Student: The target is a thioredoxin from Cytophagia: MTPINTTPSTVLILFYQTVGIEQCAVFEQLKAQFSNQAKFIMVEVGHNPEVANSFEINTATLPTIVEINNGKETWRHMGAFETNDMIQHLAGFHGQDMMYA

The starting nanobody, numbered sequentially along its chain, is: EVQLVESGGGLVQPGGSLRLSCTTSTSILDLFIMGWYRQAPGKQRELVASIFFFGFTIYADSMKGRFTISRDNARNTVFLEMNNLTTEDTAVYYCNAKEEVGGYIIESYWGQGTQVTVSS

In silico complex, binder last:
């Protein structure tokens, strides 16, 4: 599943609305653990509606995480997310960095 | 601070074409998103097109098929090619860049604007 290429090309975008602060904190924890493997971007949909609309973000399913690999969307999660589930997703996607350059 | 310099505006007849350029003082790959907005007299500023640092593009629905955003990373320049122009495209066109810090989109930079006038 994880590509042999270890060059970071993954972007995770959290779309949220102003009142979703608990989920923002979870996203920040993931950023702290995986920042060398992906770029973590937070988009408040009220201030960036054109960005949210382009990713077809439904405000009824916020928060929403979108994963971009090499400029293409490869995964998304709609609704609240748990730290452990996200860690398993990210570790499986980006694991084995000690085995490759 | 990011500086944005627009060029390419002017007077054009209906059905004509123009190409706008926006050159930045920093690498465009260090900016989360760059784009073009426009403001016609008496109207609010609206998005025309944007391009993310990873190459993804977005267009307002009304510009679909007529306008193309592109970039030259080596020259730190973003372009807007406008085709089949109508008088409704008359506006001041602004270049915008959004800077990301610590994962948050926190800062917008604007150019001074370039006038596009579509008139017979």
């Amino acid at each position: 599943m994880t590509p042999i290429n270890t060059t970071p090309s993954t972007v995770l975008i959290l779309f949220y609305q102003t009142v979703g602060i608990e989920q923002c904190a979870v996203f920040e924890q993931l950023k702290a653990q995986f920042s060398n493997q992906a770029k973590f971007i937070m988009v408040e949909v009220g201030h960036n509606p054109e960005v949210a609309n382009s990713f077809e973000i439904n405000t009824a399913t916020l928060p929403t995480i979108v994963e971009i690999n090499n400029g293409k969307e490869t995964w998304r999660h709609m609704g609240a997310f748990e730290t452990n589930d996200m860690i398993q997703h990210l570790a499986g996607f980006h694991g084995q960095d000690m085995m490759y350059a | 601070e990011v500086q944005l310099v627009e060029s390419g505006g002017g007077l054009v007849q209906p059905g004509g074409s123009l190409r706008l350029s926006c050159t930045t003082s920093t690498s465009i790959l260090d900016l989360f998103i760059m784009g073009w907005y426009r403001q016609a007299p008496g109207k609010q500023r609206e998005l025309v097109a944007s391009i993310f640092f990873f190459g993804f593009t977005i267009y307002a629905d009304s510009m679909k098929g007529r306008f193309t955003i592109s970039r030259d990373n080596a020259r730190n320049t973003v372009f807007l090619e406008m085709n089949n122009l109508t008088t409704e495209d008359t506006a001041v066109y602004y270049c915008n860049a959004k800077e990301e810090v610590g994962g948050y989109i926190i800062e917008s930079y604007w150019g001074q604007g370039t006038q596009v006038t579509v008139s017979s």

Tutor: Every structure here, and every gain, loss or tie, is computed rather than measured.

Student: What does Glu100→Asp do in the binder's CDR3? The glutamate forms a salt bridge with target Lys39 and rests against Ile41.

Tutor: It ranks higher and becomes the baseline. Aspartate keeps both contacts, while binder Tyr104 gains target Tyr16 and binder Ile105 gains target Ile41. The shorter side chain may let the loop settle closer.

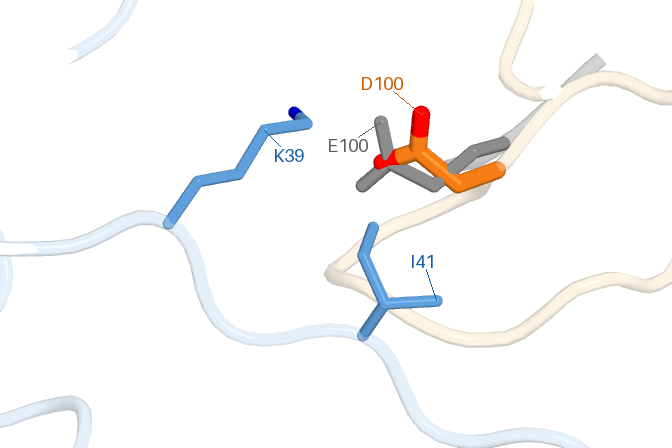
Glu100→Asp beside Lys39 and Ile41, with the old side chain gray, the new orange and target residues blue. In every panel, a dashed line is a polar contact in that particular model; the description keeps to bonds found in a majority of the models.

Student: And Gly102→Leu + Gly103→Val? These CDR3 glycines make backbone hydrogen bonds to target Lys31 and Met42, respectively.

Tutor: The pair scores far below the baseline, and no reliable binding pose emerges. The loop may need glycine's flexibility or small size, though either substitution could be responsible.

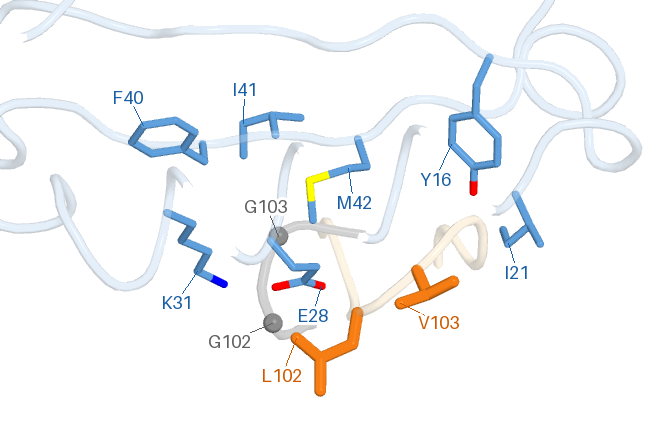
Gly102→Leu + Gly103→Val, overlaid on the baseline pose near target Lys31 and Met42.

Student: Next is Phe52→Trp + Tyr104→Ile. Phe52, in CDR2, contacts target Val51 and Phe55. Tyr104 lies against target Tyr16, Glu28 and Met42, hydrogen-bonding to Glu28.

Tutor: This is computed to be very unfavorable. Tryptophan adds target Ile13, but isoleucine keeps only Met42, and the binder shifts, losing contacts elsewhere. Both the extra bulk and the missing hydroxyl are plausible causes.

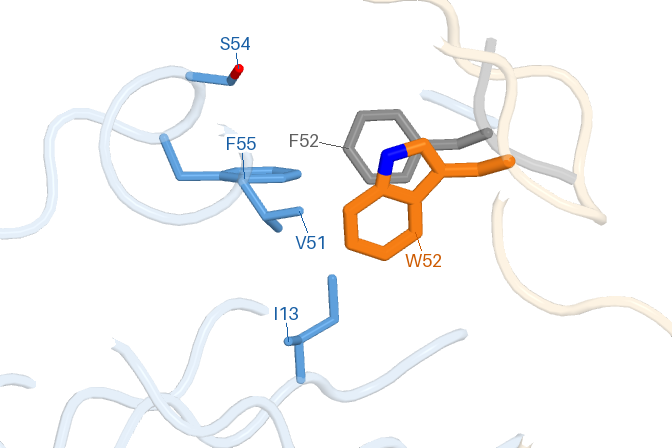
Phe52→Trp among target Ile13, Val51 and Phe55.

Student: What about Phe32→Trp + Gly103→Phe? Phe32, in CDR1, covers target Ile13, Ile41 and Val43, and Gly103 pairs with the target backbone at Met42.

Tutor: It ranks much lower, with no dependable pose. Both residues grow, so crowding at either site seems possible.

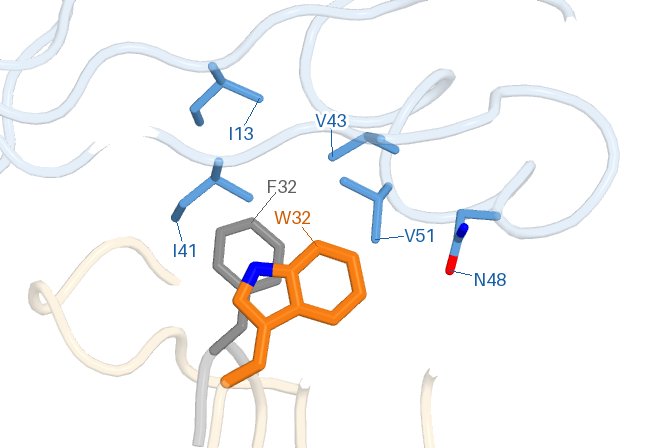
Phe32→Trp near target Ile13, Ile41 and Val43.

Student: How does Ile105→Lys fare? The isoleucine sits against target Ile41.

Tutor: It is predicted to weaken binding greatly, and the complex cannot be modelled with confidence. A charge probably suits this hydrophobic spot poorly.

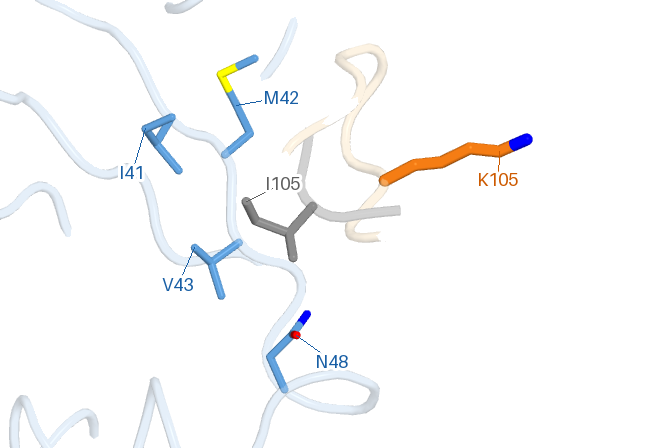
Ile105→Lys, superimposed on the baseline pose by target Ile41 and Val43.

Student: And Phe56→Tyr in CDR2, where the ring only grazes target Gly71?

Tutor: That is predicted to be harmless but no help, so the baseline stays. Tyrosine also just brushes Gly71, and its hydroxyl apparently finds no partner.

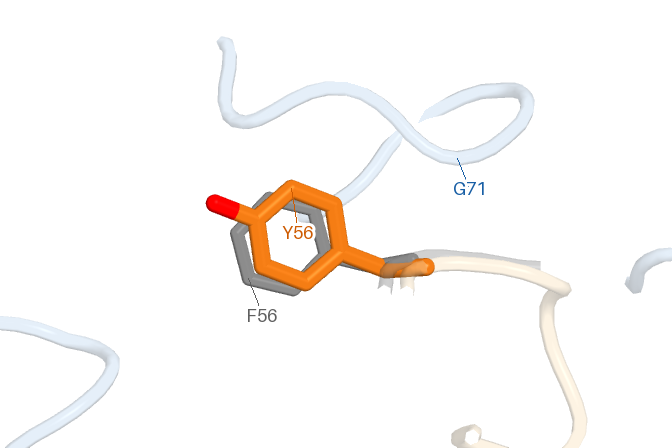
Phe56→Tyr next to target Gly71.

Student: Then Phe56→Leu + Asp100→Thr? Phe56 has that faint contact, and Asp100 has the salt bridge to target Lys39 and touches Ile41.

Tutor: Together they score above the baseline and are carried forward. Leucine nestles against target Ile68 and Gly71, while threonine has no stable partner. The binder repositions, giving up some hydrophobic contacts but bringing its framework Tyr37 onto target Glu50 and its Lys98 onto target Val51. The salt bridge looks dispensable, though neither substitution can be credited alone.

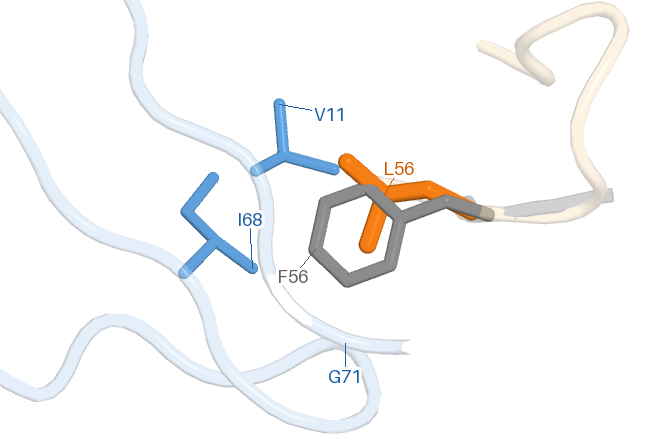
Phe56→Leu near target Ile68 and Gly71, with the earlier binder overlaid on the new pose.

Student: What happens with Tyr104→Arg + Ser108→Asp? Tyr104 hydrogen-bonds to target Glu28 and leans on Met42; Ser108, also in CDR3, skims target Glu50.

Tutor: The variant ranks lower. Arginine keeps Met42, makes a salt bridge with Glu28 and hydrogen-bonds to target Tyr16, but aspartate holds nothing and the pose moves. Perhaps the ring is missed, or Glu50 repels the new acid.

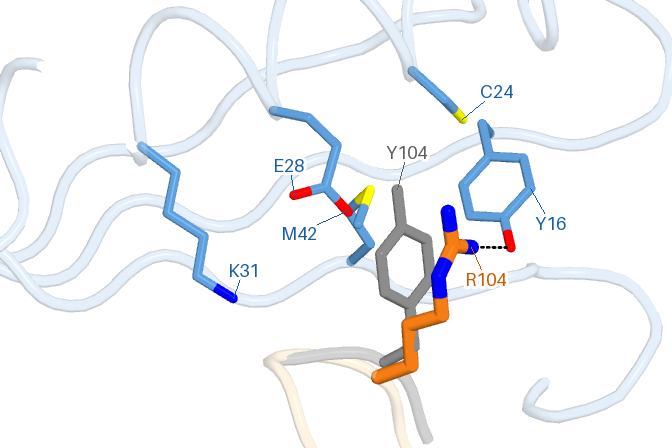
Tyr104→Arg among target Tyr16, Glu28 and Met42.

Student: And Lys98→Leu + Ile105→Met? Lys98, in CDR3, hydrogen-bonds to target Asn48, pairs with Glu50's charge and touches Val51. Ile105 now contacts target Val43 and Asn48.

Tutor: These are predicted to be very harmful, leaving no credible pose. Leucine cannot replace lysine's polar bonds, a likely cost, although methionine may also fit badly.

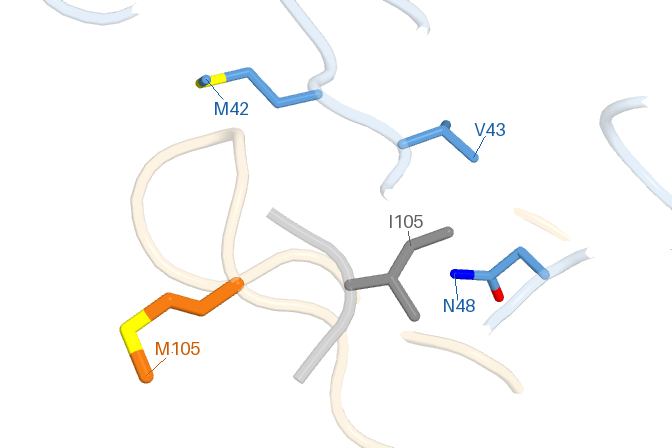
Ile105→Met near target Val43 and Asn48.

Student: How about Phe54→Trp + Leu56→Val in CDR2? Phe54 touches target Thr7, Val11, Lys39 and Ile41, and Leu56 touches target Ile68 and Gly71.

Tutor: They are computed to be unfavorable. In a shifted pose, tryptophan lies on target Val11, Ile13, Ile68 and Gly71, valine keeps only Gly71, and binder Tyr37 leaves target Glu50. The larger ring may not make up for those losses.

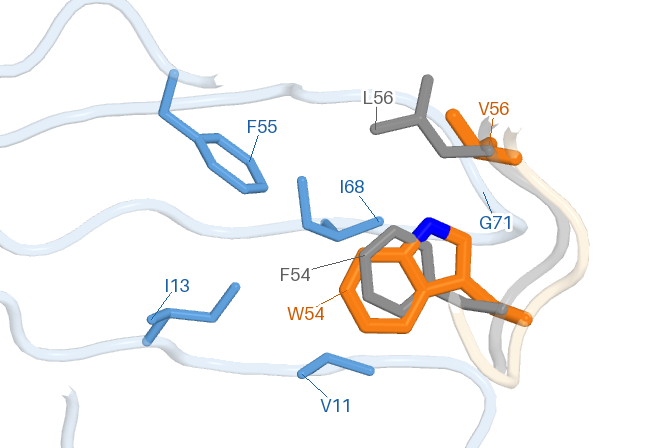
Phe54→Trp + Leu56→Val by target Val11, Ile13, Ile68 and Gly71, with the earlier binder placed on the new pose.

Student: What of Gly103→Ser + Tyr104→Phe? Gly103 has its backbone bond to target Met42, while Tyr104 touches Met42 and hydrogen-bonds to Glu28.

Tutor: The result falls far below the baseline. Serine keeps the backbone bond and adds hydrogen bonds to target Glu28, Lys31 and the Phe40 backbone. But phenylalanine cannot bond to Glu28, and binder Gly102 loses Lys31 as the pose changes. The new bonds may come at the expense of the loop's fit.

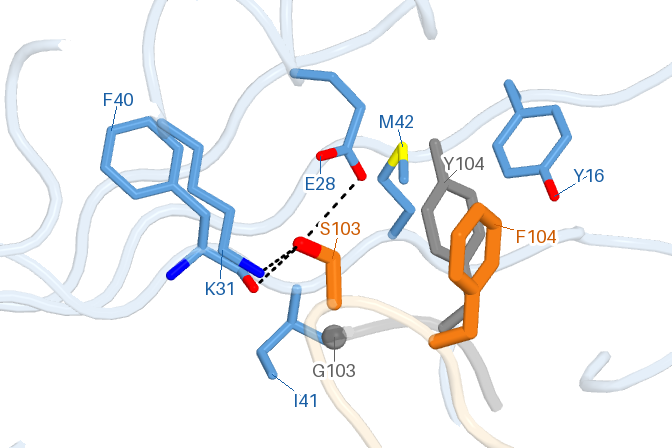
Gly103→Ser + Tyr104→Phe near target Glu28, Lys31, Phe40 and Met42.

Student: And Ile33→Val + Ile105→Val? Ile33, in CDR1, hardly reaches target Ile41; Ile105 rests on target Val43 and Asn48.

Tutor: This pair is predicted to strengthen binding and becomes the baseline. Val33 only brushes target Val51, but Val105 forms a backbone hydrogen bond with target Met42. The binder shifts, settling its Phe32 onto target Ile13, Ile41 and Val43, though its Lys98 loses the salt bridge. Smaller side chains may permit a closer approach, with each one's share unknown.

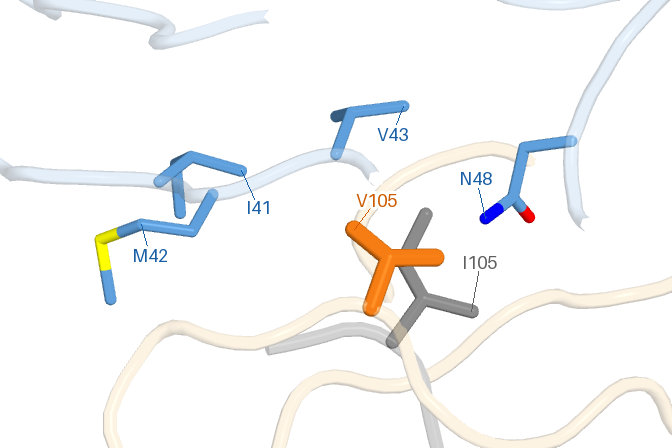
Ile105→Val beside target Ile41, Met42 and Val43.

Student: What does Asp30→Ser + Phe32→Met do? Asp30, in CDR1, has no lasting contact, while Phe32 covers target Ile13, Ile41, Val43 and Val51.

Tutor: It ranks lower. Serine stays unengaged and methionine reaches the same residues, but binder Tyr37 and Thr100 lose their partners. A flexible chain may fill this patch less well than a flat ring.

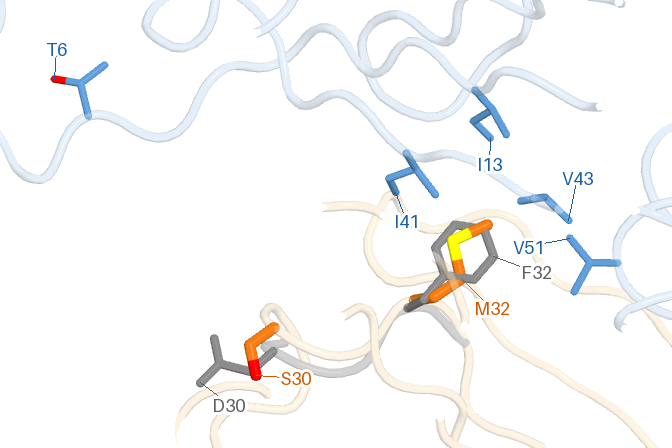
Asp30→Ser + Phe32→Met, with target Ile13, Ile41, Val43 and Val51.

Student: Next, Phe54→Glu + Val105→Asp? Phe54 now lies among target Val11, Ile13, Phe55, Ile68 and Gly71, and Val105 bonds to the backbone of target Met42.

Tutor: The predicted effect is strongly harmful, and no convincing pose remains. Both put acids in largely hydrophobic surroundings, where shedding water is probably costly.

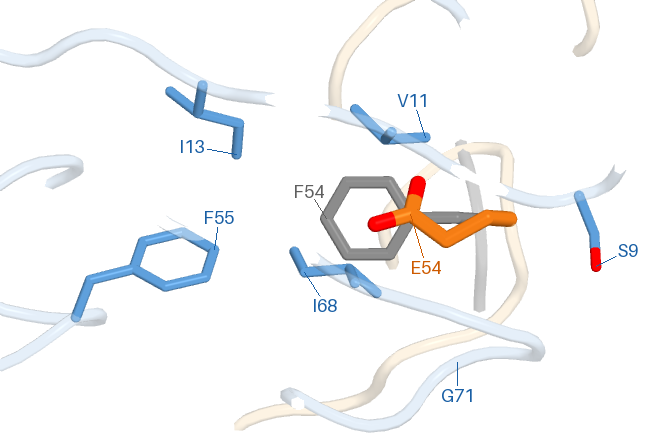
Phe54→Glu amid target Val11, Ile13, Phe55 and Ile68.

Student: And Phe53→Val? This CDR2 ring lies against target Val11 and Lys39.

Tutor: It scores below the baseline. Valine makes no steady contact, probably because it is too short to reach either residue.

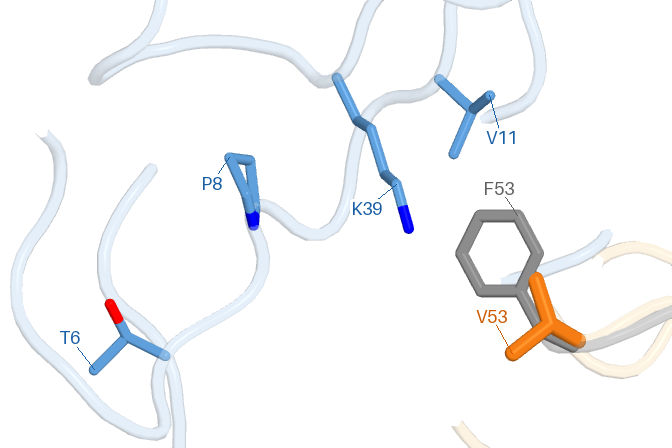
Phe53→Val near target Val11 and Lys39.

Student: What about Leu29→Ile + Phe32→Thr? Leu29, in CDR1, has no regular partner; Phe32 spans target Ile13, Ile41, Val43 and Val51.

Tutor: That ranks far lower. Isoleucine remains out of contact, and threonine keeps only Ile41. Uncovering the hydrophobic patch is the likelier cause, though the substitutions are not separated.

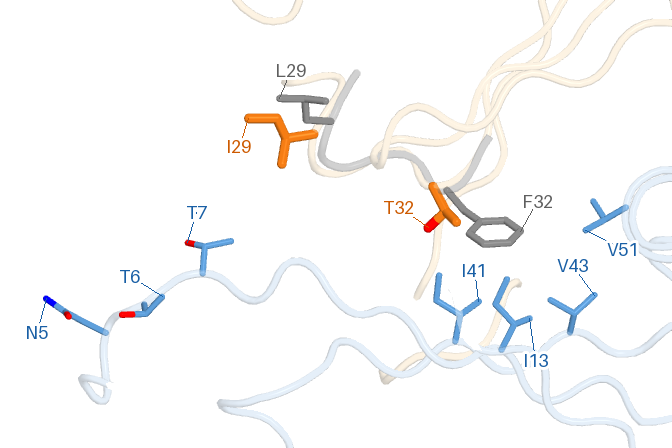
Leu29→Ile + Phe32→Thr, with target Ile13, Ile41, Val43 and Val51.

Student: Which design comes out best overall?

Tutor: The one carrying Ile33→Val + Phe56→Leu + Glu100→Thr + Ile105→Val. It ranks far above the start, with a confidently predicted interface: EVQLVESGGGLVQPGGSLRLSCTTSTSILDLFVMGWYRQAPGKQRELVASIFFFGLTIYADSMKGRFTISRDNARNTVFLEMNNLTTEDTAVYYCNAKETVGGYVIESYWGQGTQVTVSS

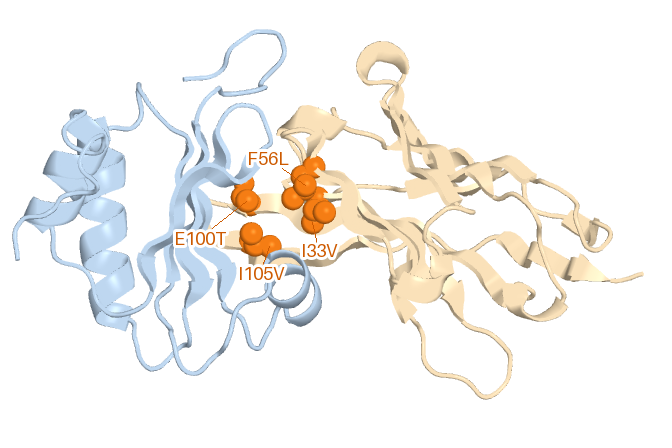
The final complex, with the target pale blue, the binder pale orange and side chains that differ from the start as orange spheres.

Student: So what does this target want from a binder?

Tutor: The predictions favor phenylalanines at binder positions 32, 52, 53 and 54, covering the hydrophobic surface of target Val11, Ile13, Ile41, Val43, Val51, Phe55 and Ile68. Leu56 adjoins them, on target Phe55.

In CDR3, they favor glycines at 102 and 103 and a compact valine at 105, making backbone bonds to target Lys31 and Met42. Binder Tyr104 supplies both a ring and a hydroxyl for target Glu28, while binder Lys98 and Tyr37 hydrogen-bond to target Asn48 and Glu50, respectively. Position 100 needs no charge.

They disfavor charge at 105 and probably 54, side chains on those glycines, and shrinking or enlarging the central rings, though much of that evidence comes from paired substitutions. Extra polar bonds do not guarantee a higher rank; the fit of the whole loop seems to matter more.